# Mutating a minibinder against a LytTr DNA-binding domain protein

Target, a LytTr DNA-binding domain protein from Acetatifactor: MKITLQKVDGEEEEVIIRYREMTWEISDVVRLLSGGGRRLSGVKEDGEARYYFTPEEVYYFESVDGRIYAYLEKAVYRIRESLEDISEQYAELGIVRCSRTMAVNLYQVEWLKSQPGGRILASLRNGENIVISRRYAGELRRQLRRGGGV

Starting binder, 88 residues: MLSKEELKEALKKYKEMFKLKSKLFNFHDFGYLWLQLEMEELLEKGDGVSKEELEKLHEKVEKYFEKFKEEKPEEYEKLMKKFEEKNR

Folding the sequences together gives this model.
Amino acid sequence: MKITLQKVDGEEEEVIIRYREMTWEISDVVRLLSGGGRRLSGVKEDGEARYYFTPEEVYYFESVDGRIYAYLEKAVYRIRESLEDISEQYAELGIVRCSRTMAVNLYQVEWLKSQPGGRILASLRNGENIVISRRYAGELRRQLRRGGGV
Amino acid sequence: MLSKEELKEALKKYKEMFKLKSKLFNFHDFGYLWLQLEMEELLEKGDGVSKEELEKLHEKVEKYFEKFKEEKPEEYEKLMKKFEEKNR
Repeated sequence: MKITLQKVDGEEEEVIIRYREMTWEISDVVRLLSGGGRRLSGVKEDGEARYYFTPEEVYYFESVDGRIYAYLEKAVYRIRESLEDISEQYAELGIVRCSRTMAVNLYQVEWLKSQPGGRILASLRNGENIVISRRYAGELRRQLRRGGGV
Repeated sequence: MLSKEELKEALKKYKEMFKLKSKLFNFHDFGYLWLQLEMEELLEKGDGVSKEELEKLHEKVEKYFEKFKEEKPEEYEKLMKKFEEKNR
């Protein structure tokens, strides 16, 4: 693998990965670059303290009464970002919309199973189950094909 | 055409291997999630599954594990060892 470093002046910094096929090694590098240094922050339901965490630590995000919550292994935080912001910003980290009210971290999924009506059941590493609605199941399948079969 | 029971038996090994992989490792790809979905969709279809459809899935799964062994040999060995222990 050849590494080239180029100093730029006044230009926005970038990383370009040229590859023949998506390998797990390249995918790991992309994930590291996408998540490195990125933090989300939120508050506990009735708390003032702001906690910082990485998107990788989150199992899923949920909209409840117009507020967005991030569900981690041992904590739930209310965050400032919308589900749209989350899914757009962290797509490379495997965070995808699974319904109008939820986004799931695919790296936290142990198993997927088809359900009646075109839905998908996702069993997460923490023992929770998430239903992916029919509307979002087609896009999920397309993303999985691109991300896993390249 | 295959019966649902014949299909379950044919896919049992892969289903166990994928479940075990997901418990042993951080997810580094989505390929096995894609194959899980195809496998579960065939199982849901049941009695309408042709041998050709099963053969296509089999080839994809074998190609996936060949890639896994080539790219992640230590993890592959760990998976195979755990699979053998579970199925003694």

The site spans a target strand running through Glu110, Trp111 and Leu112, a helix bearing Arg141 and Leu144, and another bearing Trp24 and Asp28. The binder lays its second helix across this surface, with its first helix beside Trp111 and its third beside Trp24.

All structures and binding effects here come from computation, not measurement. Each candidate is built on the best design so far, called the reference, and compared with it. Mutations always refer to binder residues.

## The central helix and its neighboring loops

The K19M/K21M/L37A/K72I variant's predicted affinity for the target falls sharply. In the starting binder, Lys19 rests on target Trp111, Leu37 fits against target Leu112, Ile120 and Arg141, and Lys72 touches target Trp24 while forming a salt bridge with Asp28. Lys21 has no steady partner. The candidate cannot be placed reliably on the target. Shrinking the leucine and removing the salt bridge are both plausible costs, but neither is tested alone.

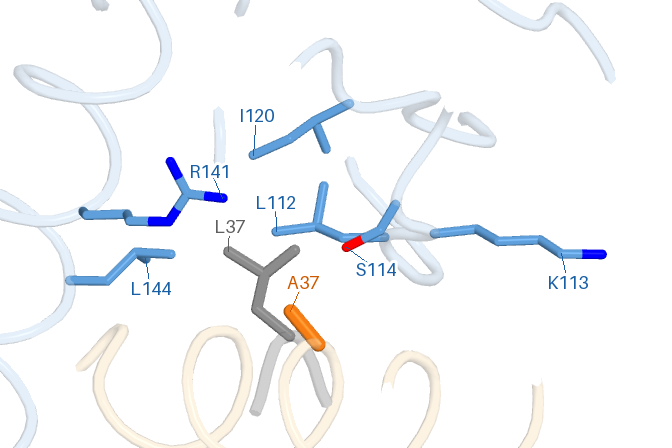
L37A near target Leu112, Ile120 and Arg141, with the old side chain gray, the new one orange and target residues blue. Only one of the repeated predictions is pictured each time, with dashes for its possible hydrogen bonds; the discussion ignores those that don't recur across predictions.

The Y32I variant's affinity is predicted to rise above that of the reference. Tyr32, in the second helix, donates a hydrogen bond to the backbone of target Val109, whereas isoleucine makes no lasting contact. Binder Phe30 picks up target Gln143, and binder Ser22 stops packing on target Glu110. These changes do not readily explain the gain, though they suggest the tyrosine's bond is dispensable. Y32I is carried forward in the new reference.

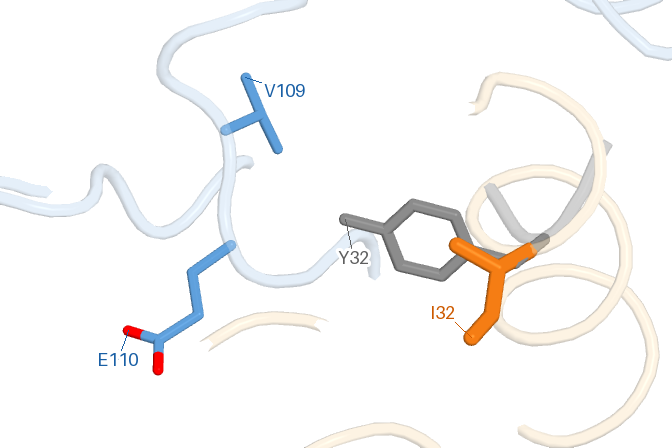
Y32I beside target Val109 and Glu110.

In the presence of Q36S, modelled binding appears greatly diminished. Binder Gln36 hydrogen-bonds to the backbone of target Glu110 and Leu112 and lies against Trp111. A glutamine amide can both donate and accept hydrogen bonds, which suits the exposed edge of a strand. Serine keeps none of these contacts, probably because it is too short to reach them.

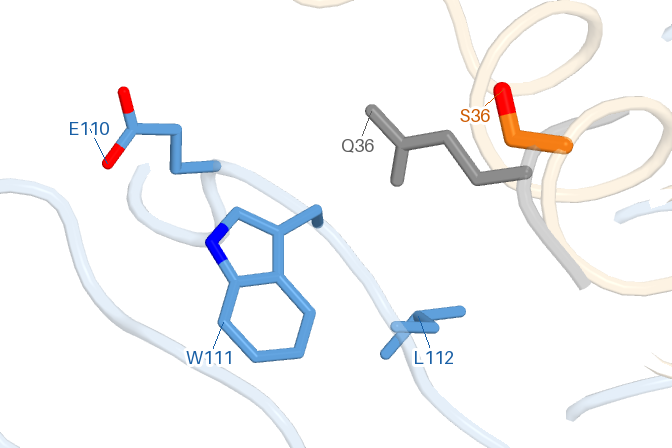
Q36S facing target Glu110, Trp111 and Leu112.

Computed binding strength for the D29N variant is lower than for the reference. Asp29, early in the second helix, packs against target Trp24, but asparagine only grazes Trp24 and Tyr107. Binder Tyr64 and Phe68 also lose touch with Trp24. The swap preserves size while removing charge, and the cost may come from unsettling the group around this tryptophan.

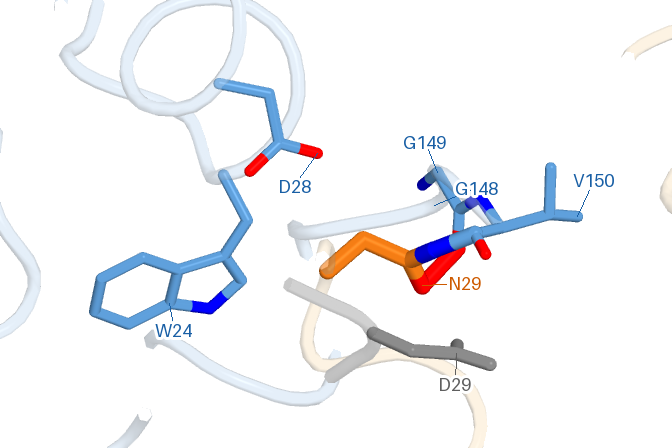
D29N near target Trp24 and Asp28.

Introduced into the reference, S22Y/N26Y/L33M/Q36V produces a large predicted loss in binding. In the binder's first loop, Tyr22 contacts target Arg125 but lacks the serine's bond to the Glu110 backbone, and Tyr26 loses the asparagine's faint touch on Arg125. Binder Leu33 spans target Val109, Leu112 and Leu144, while methionine retains only Leu112. Val36 makes none of the glutamine's contacts. The binder shifts, and its Lys15 and Phe18 leave target Trp111. The loss at position 36 echoes Q36S, although any of the mutations could contribute.

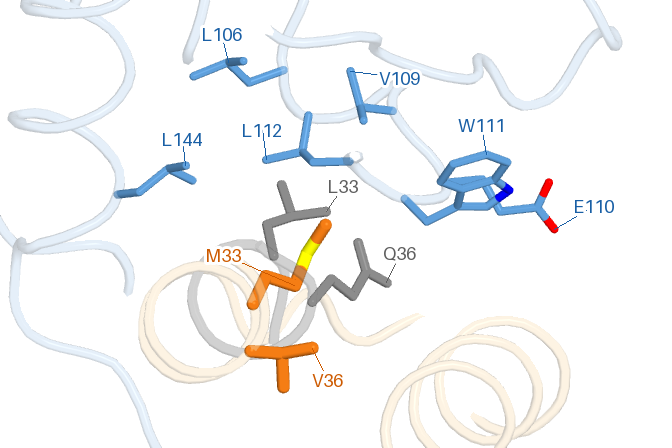
L33M and Q36V near target Val109, Glu110, Trp111, Leu112 and Leu144.

The K23R/Q36M/Y64F/K67N variant's expected affinity drops steeply. In the reference, binder Lys23 brushes target Glu110, Gln36 bonds to the target strand, and Tyr64 and Lys67 lean on target Trp24. No dependable pose emerges for the candidate, so its contacts are unknown. Methionine has roughly glutamine's reach without its amide, making it a suspect, but the mutations cannot be separated.

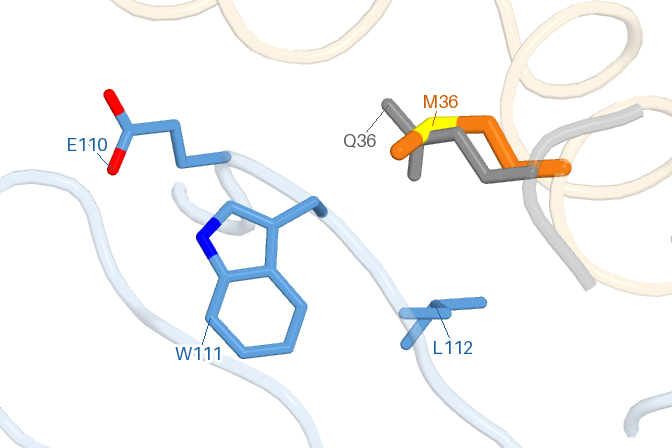
Q36M beside target Glu110, Trp111 and Leu112.

## Around the rim of the interface

The E41D variant's affinity probably stays level with the reference, according to the prediction. Glu41, late in the second helix, forms a salt bridge with target Arg141. Aspartate keeps that bridge and adds a hydrogen bond to target Ser114, while some packing elsewhere lapses. Arginine's long, flexible side chain can presumably meet either acid. The reference keeps Glu41.

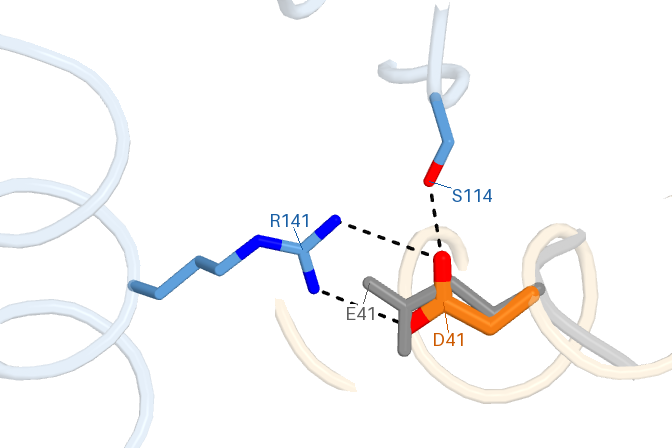
E41D with target Ser114 and Arg141.

With K23E/E40K/K67N/E71R present, predicted binding is much weaker. Binder Lys23 sits lightly against target Glu110, and Glu40 hydrogen-bonds to target Trp111 and packs on it and Lys113. On the third helix, Lys67 touches target Trp24, while Glu71 contacts Thr23 and Trp24 and bonds to the latter's backbone. The candidate has no trustworthy bound arrangement. Its charge reversals could bring like charges together, such as binder Lys40 and target Lys113, but that is conjecture.

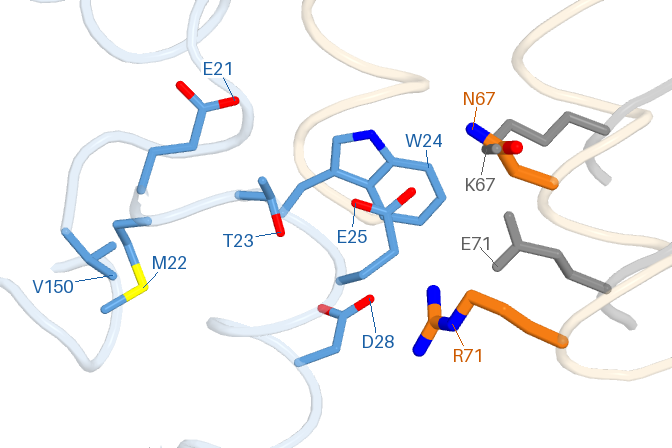
E71R and K67N near target Met22, Thr23 and Trp24.

Modelled binding strength for the G31A variant falls below that of the reference. Gly31, in the second helix, scarcely meets target Gly148. Alanine packs against it, but binder Phe27 and Lys67 lose contact with target Trp24. Although alanine usually stabilizes a helix relative to glycine, even a methyl group may hinder close approach here.

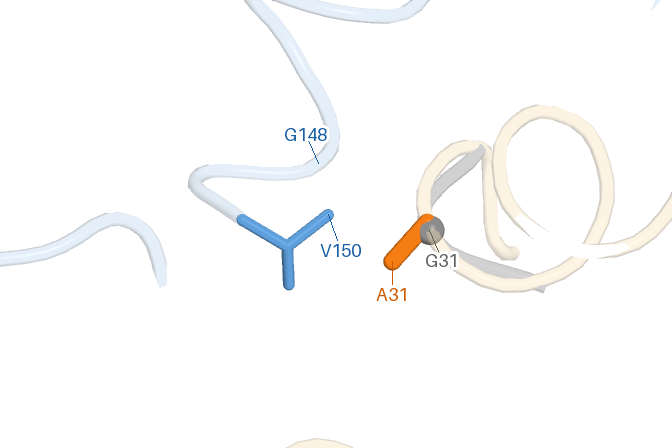
G31A near target Gly148 and Val150.

Added to the reference, F68L produces no net change in predicted binding. Phe68, on the third helix, lies against target Trp24, and leucine does the same. Binder Phe27 and Phe30 each give up some packing without evident cost. A nonpolar surface seems sufficient here, with no need for an aromatic ring. Phe68 stays.

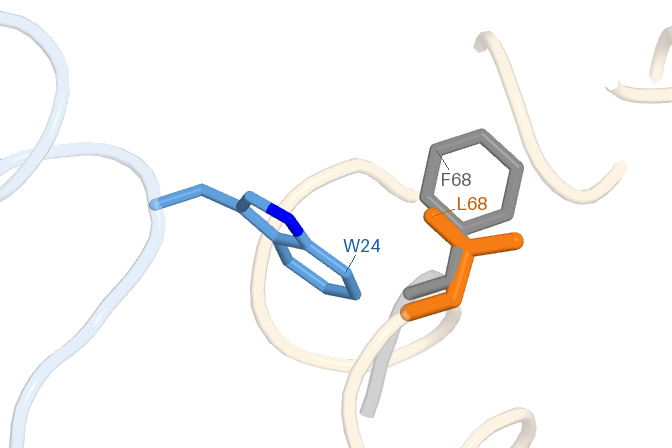
F68L against target Trp24.

The E40D variant's computed affinity for the target decreases. Binder Glu40 reaches target Trp111 for both a hydrogen bond and packing. The shorter aspartate still touches target Lys113 and bonds to the Ser114 backbone, but it loses Trp111, as does binder Lys15. A new bond from binder His28 to target Arg125 accompanies the loss of Ser22's bond to that arginine. Length appears to matter at position 40, although the same shortening is tolerated at 41.

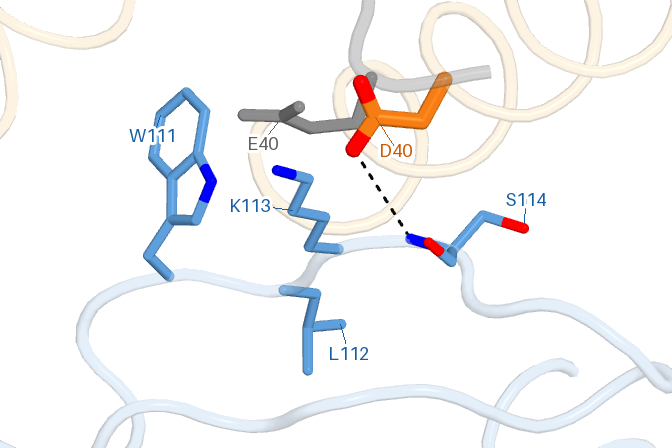
E40D beside target Trp111, Lys113 and Ser114.

The H28I variant's affinity is expected to sink below that of the reference. There, His28, near the start of the second helix, hydrogen-bonds to target Arg31 and packs on Arg31 and Tyr107. Isoleucine merely skims target Leu106, Tyr107, Val109, Glu110 and Arg125, and binder Lys67 and Glu71 stop packing on target Trp24. A flat, polar ring may suit this edge better than a branched hydrocarbon.

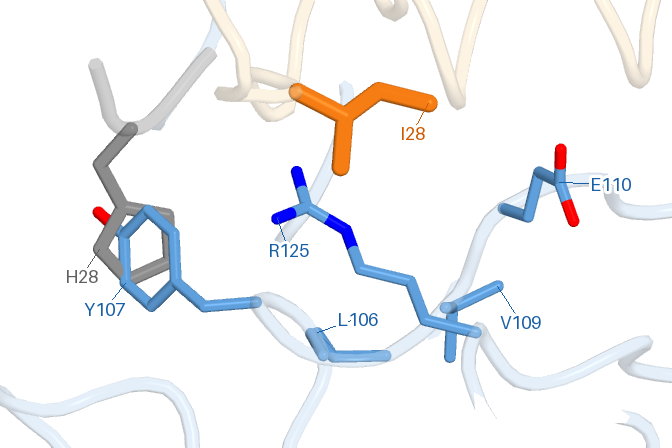
H28I, with the old binder laid onto the new pose, near target Leu106, Tyr107, Val109, Glu110 and Arg125.

## The Trp24 helix and the strand edge

In the presence of F25Q/F27P/F30L/K72R, predicted binding is greatly enhanced. Binder Phe25 hardly reaches target Arg125, whereas Gln25 uses its backbone to hydrogen-bond to target Arg31. Binder Phe27 lies on target Trp24, while Pro27 settles against Asp28 and Arg31. Binder Leu30 contacts target Leu106 and Tyr107, where the phenylalanine touches Leu106, Gln143, Leu144 and Gly147. Arg72 keeps the lysine's contact with target Trp24 and adds a salt bridge to Asp28.

Elsewhere, binder Leu24 gains target Tyr107 and Tyr64 gains Gly148, while Asp29 leaves Trp24 and Glu71 loses Thr23 and its bond to the Trp24 backbone. Proline often fits a helix's first turn and may help organize this region, but no mutation can be credited individually. All four join Y32I in the new reference.

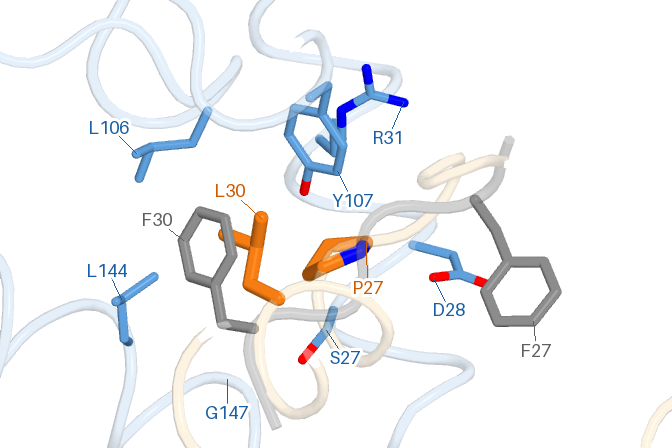
F30L and F27P near target Asp28, Arg31, Leu106 and Tyr107.

Binding strength for the Y64G variant is predicted to be far lower than for the reference. Tyr64, on the third helix, spans target Trp24 and Gly148, and glycine holds neither. The binder moves, its Phe18 and Lys19 leave target Trp111, and Gln36 loses its bond to the Glu110 backbone. The ring may brace the whole pose, and glycine could also loosen the helix.

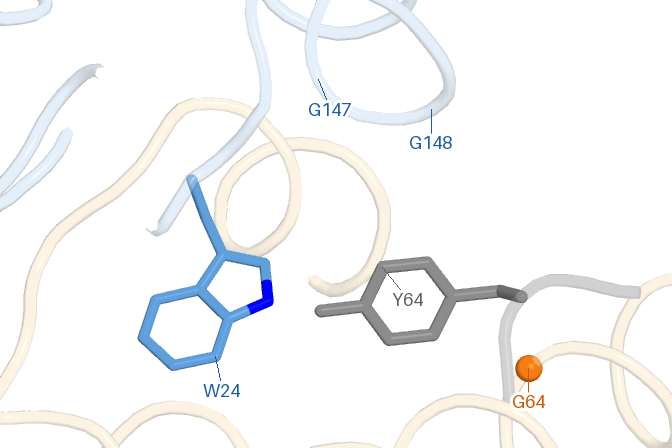
Y64G near target Trp24, Gly147 and Gly148.

Placed in the reference, L37Y produces a large loss in modelled binding. Binder Leu37 nestles among target Leu112, Lys113, Ile120 and Arg141. Tyrosine keeps all but Lys113 and adds a hydrogen bond to Arg141. However, binder Gln36 loses its bond to target Glu110, and binder Leu24 and Tyr64 lose Tyr107 and Gly148, respectively. The larger ring probably displaces the helix enough to outweigh its new bond.

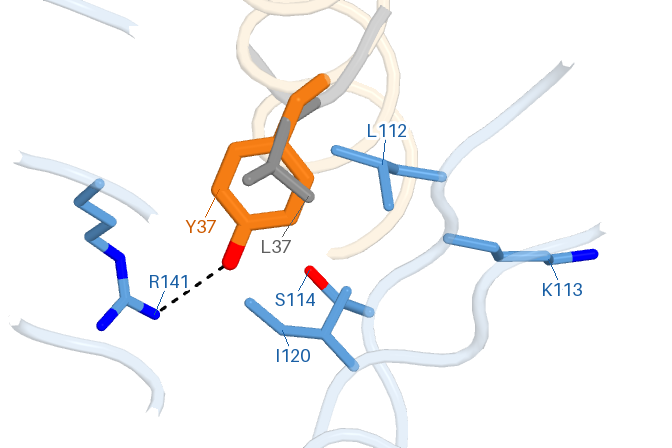
L37Y among target Leu112, Lys113, Ile120 and Arg141.

The Q36V variant's predicted affinity decreases markedly. Valine only brushes target Leu112, giving up the glutamine's backbone bonds and its packing on Trp111. Binder Lys19 and Met39 also leave Trp111, and new contacts elsewhere do not compensate. With both a small polar and a nonpolar replacement faring badly alone, the likely requirement is reach combined with hydrogen bonding.

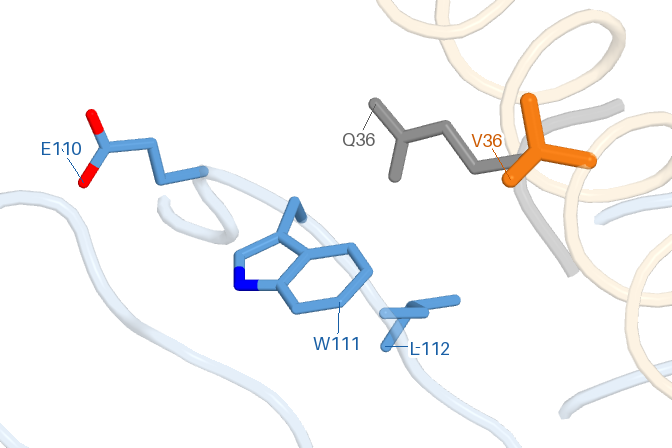
Q36V facing target Glu110, Trp111 and Leu112.

The N26P/E41F/Y64R/F68I variant's affinity is computed to sink far below that of the reference. Binder Pro26 loses the asparagine's contact with target Asp28, and Phe41 loses the salt bridge to target Arg141. Arg64 and Ile68 both lose the aromatic packing on target Trp24, with the arginine just grazing Asp28. The pose shifts, bringing binder Asp29 close to the like-charged target Asp28. The damage cannot be assigned to one mutation.

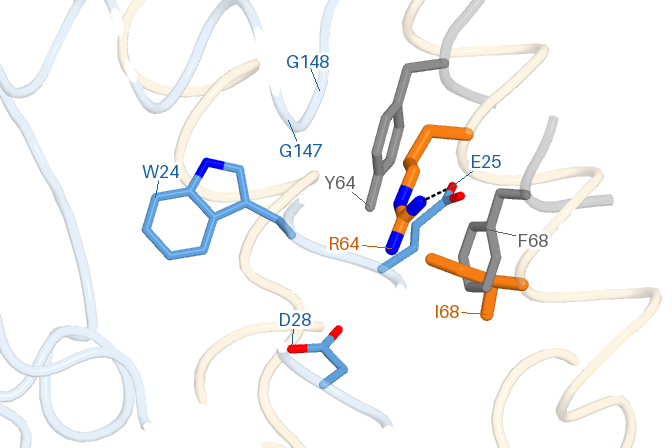
Y64R and F68I near target Trp24, Asp28 and Gly148.

## What the target favors

The best design carries F25Q/F27P/F30L/Y32I/K72R and is predicted to bind far better than the starting binder, with a confidently modelled interface.

Final binder: MLSKEELKEALKKYKEMFKLKSKLQNPHDLGILWLQLEMEELLEKGDGVSKEELEKLHEKVEKYFEKFKEERPEEYEKLMKKFEEKNR

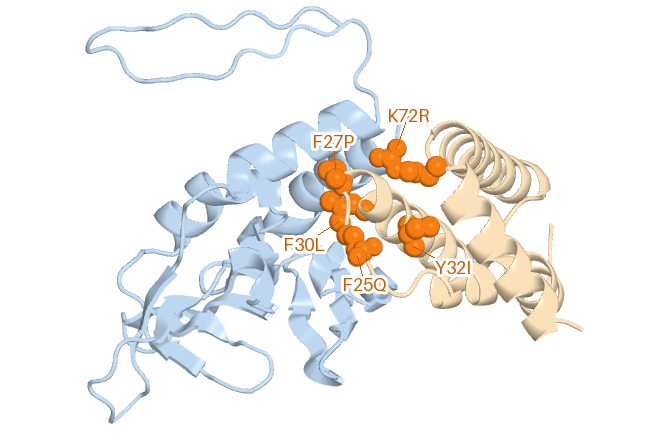
The final complex, with the target pale blue, the binder pale orange and side chains that differ from the start as orange spheres.

The predictions favor a central helix with Gln36 bonded to the backbone of target Glu110 and Leu112, flanked by Leu33 and Leu37 on the nonpolar patch around Leu112. Binder position 40 prefers glutamate, long enough to reach target Trp111, which the binder's Lys15, Phe18, Lys19 and Met39 also cover. Either acid serves at 41, opposite target Arg141.

Around target Trp24, they favor a large ring at binder position 64 and phenylalanine or leucine at 68. Gln25, Pro27, Leu30 and Arg72 are favored as a set, engaging target Asp28, Arg31, Leu106 and Tyr107. Isoleucine is preferred to tyrosine at 32, for reasons that remain unclear.

The predictions most strongly discourage replacing Gln36 with a short side chain, enlarging Leu37 to tyrosine or stripping away Tyr64. They also weigh against shortening Glu40 and, as tested before the neighboring positions changed, against replacing His28 with isoleucine, Asp29 with asparagine or Gly31 with alanine. A new local contact is not enough to justify a mutation when it comes at the expense of the surrounding fit.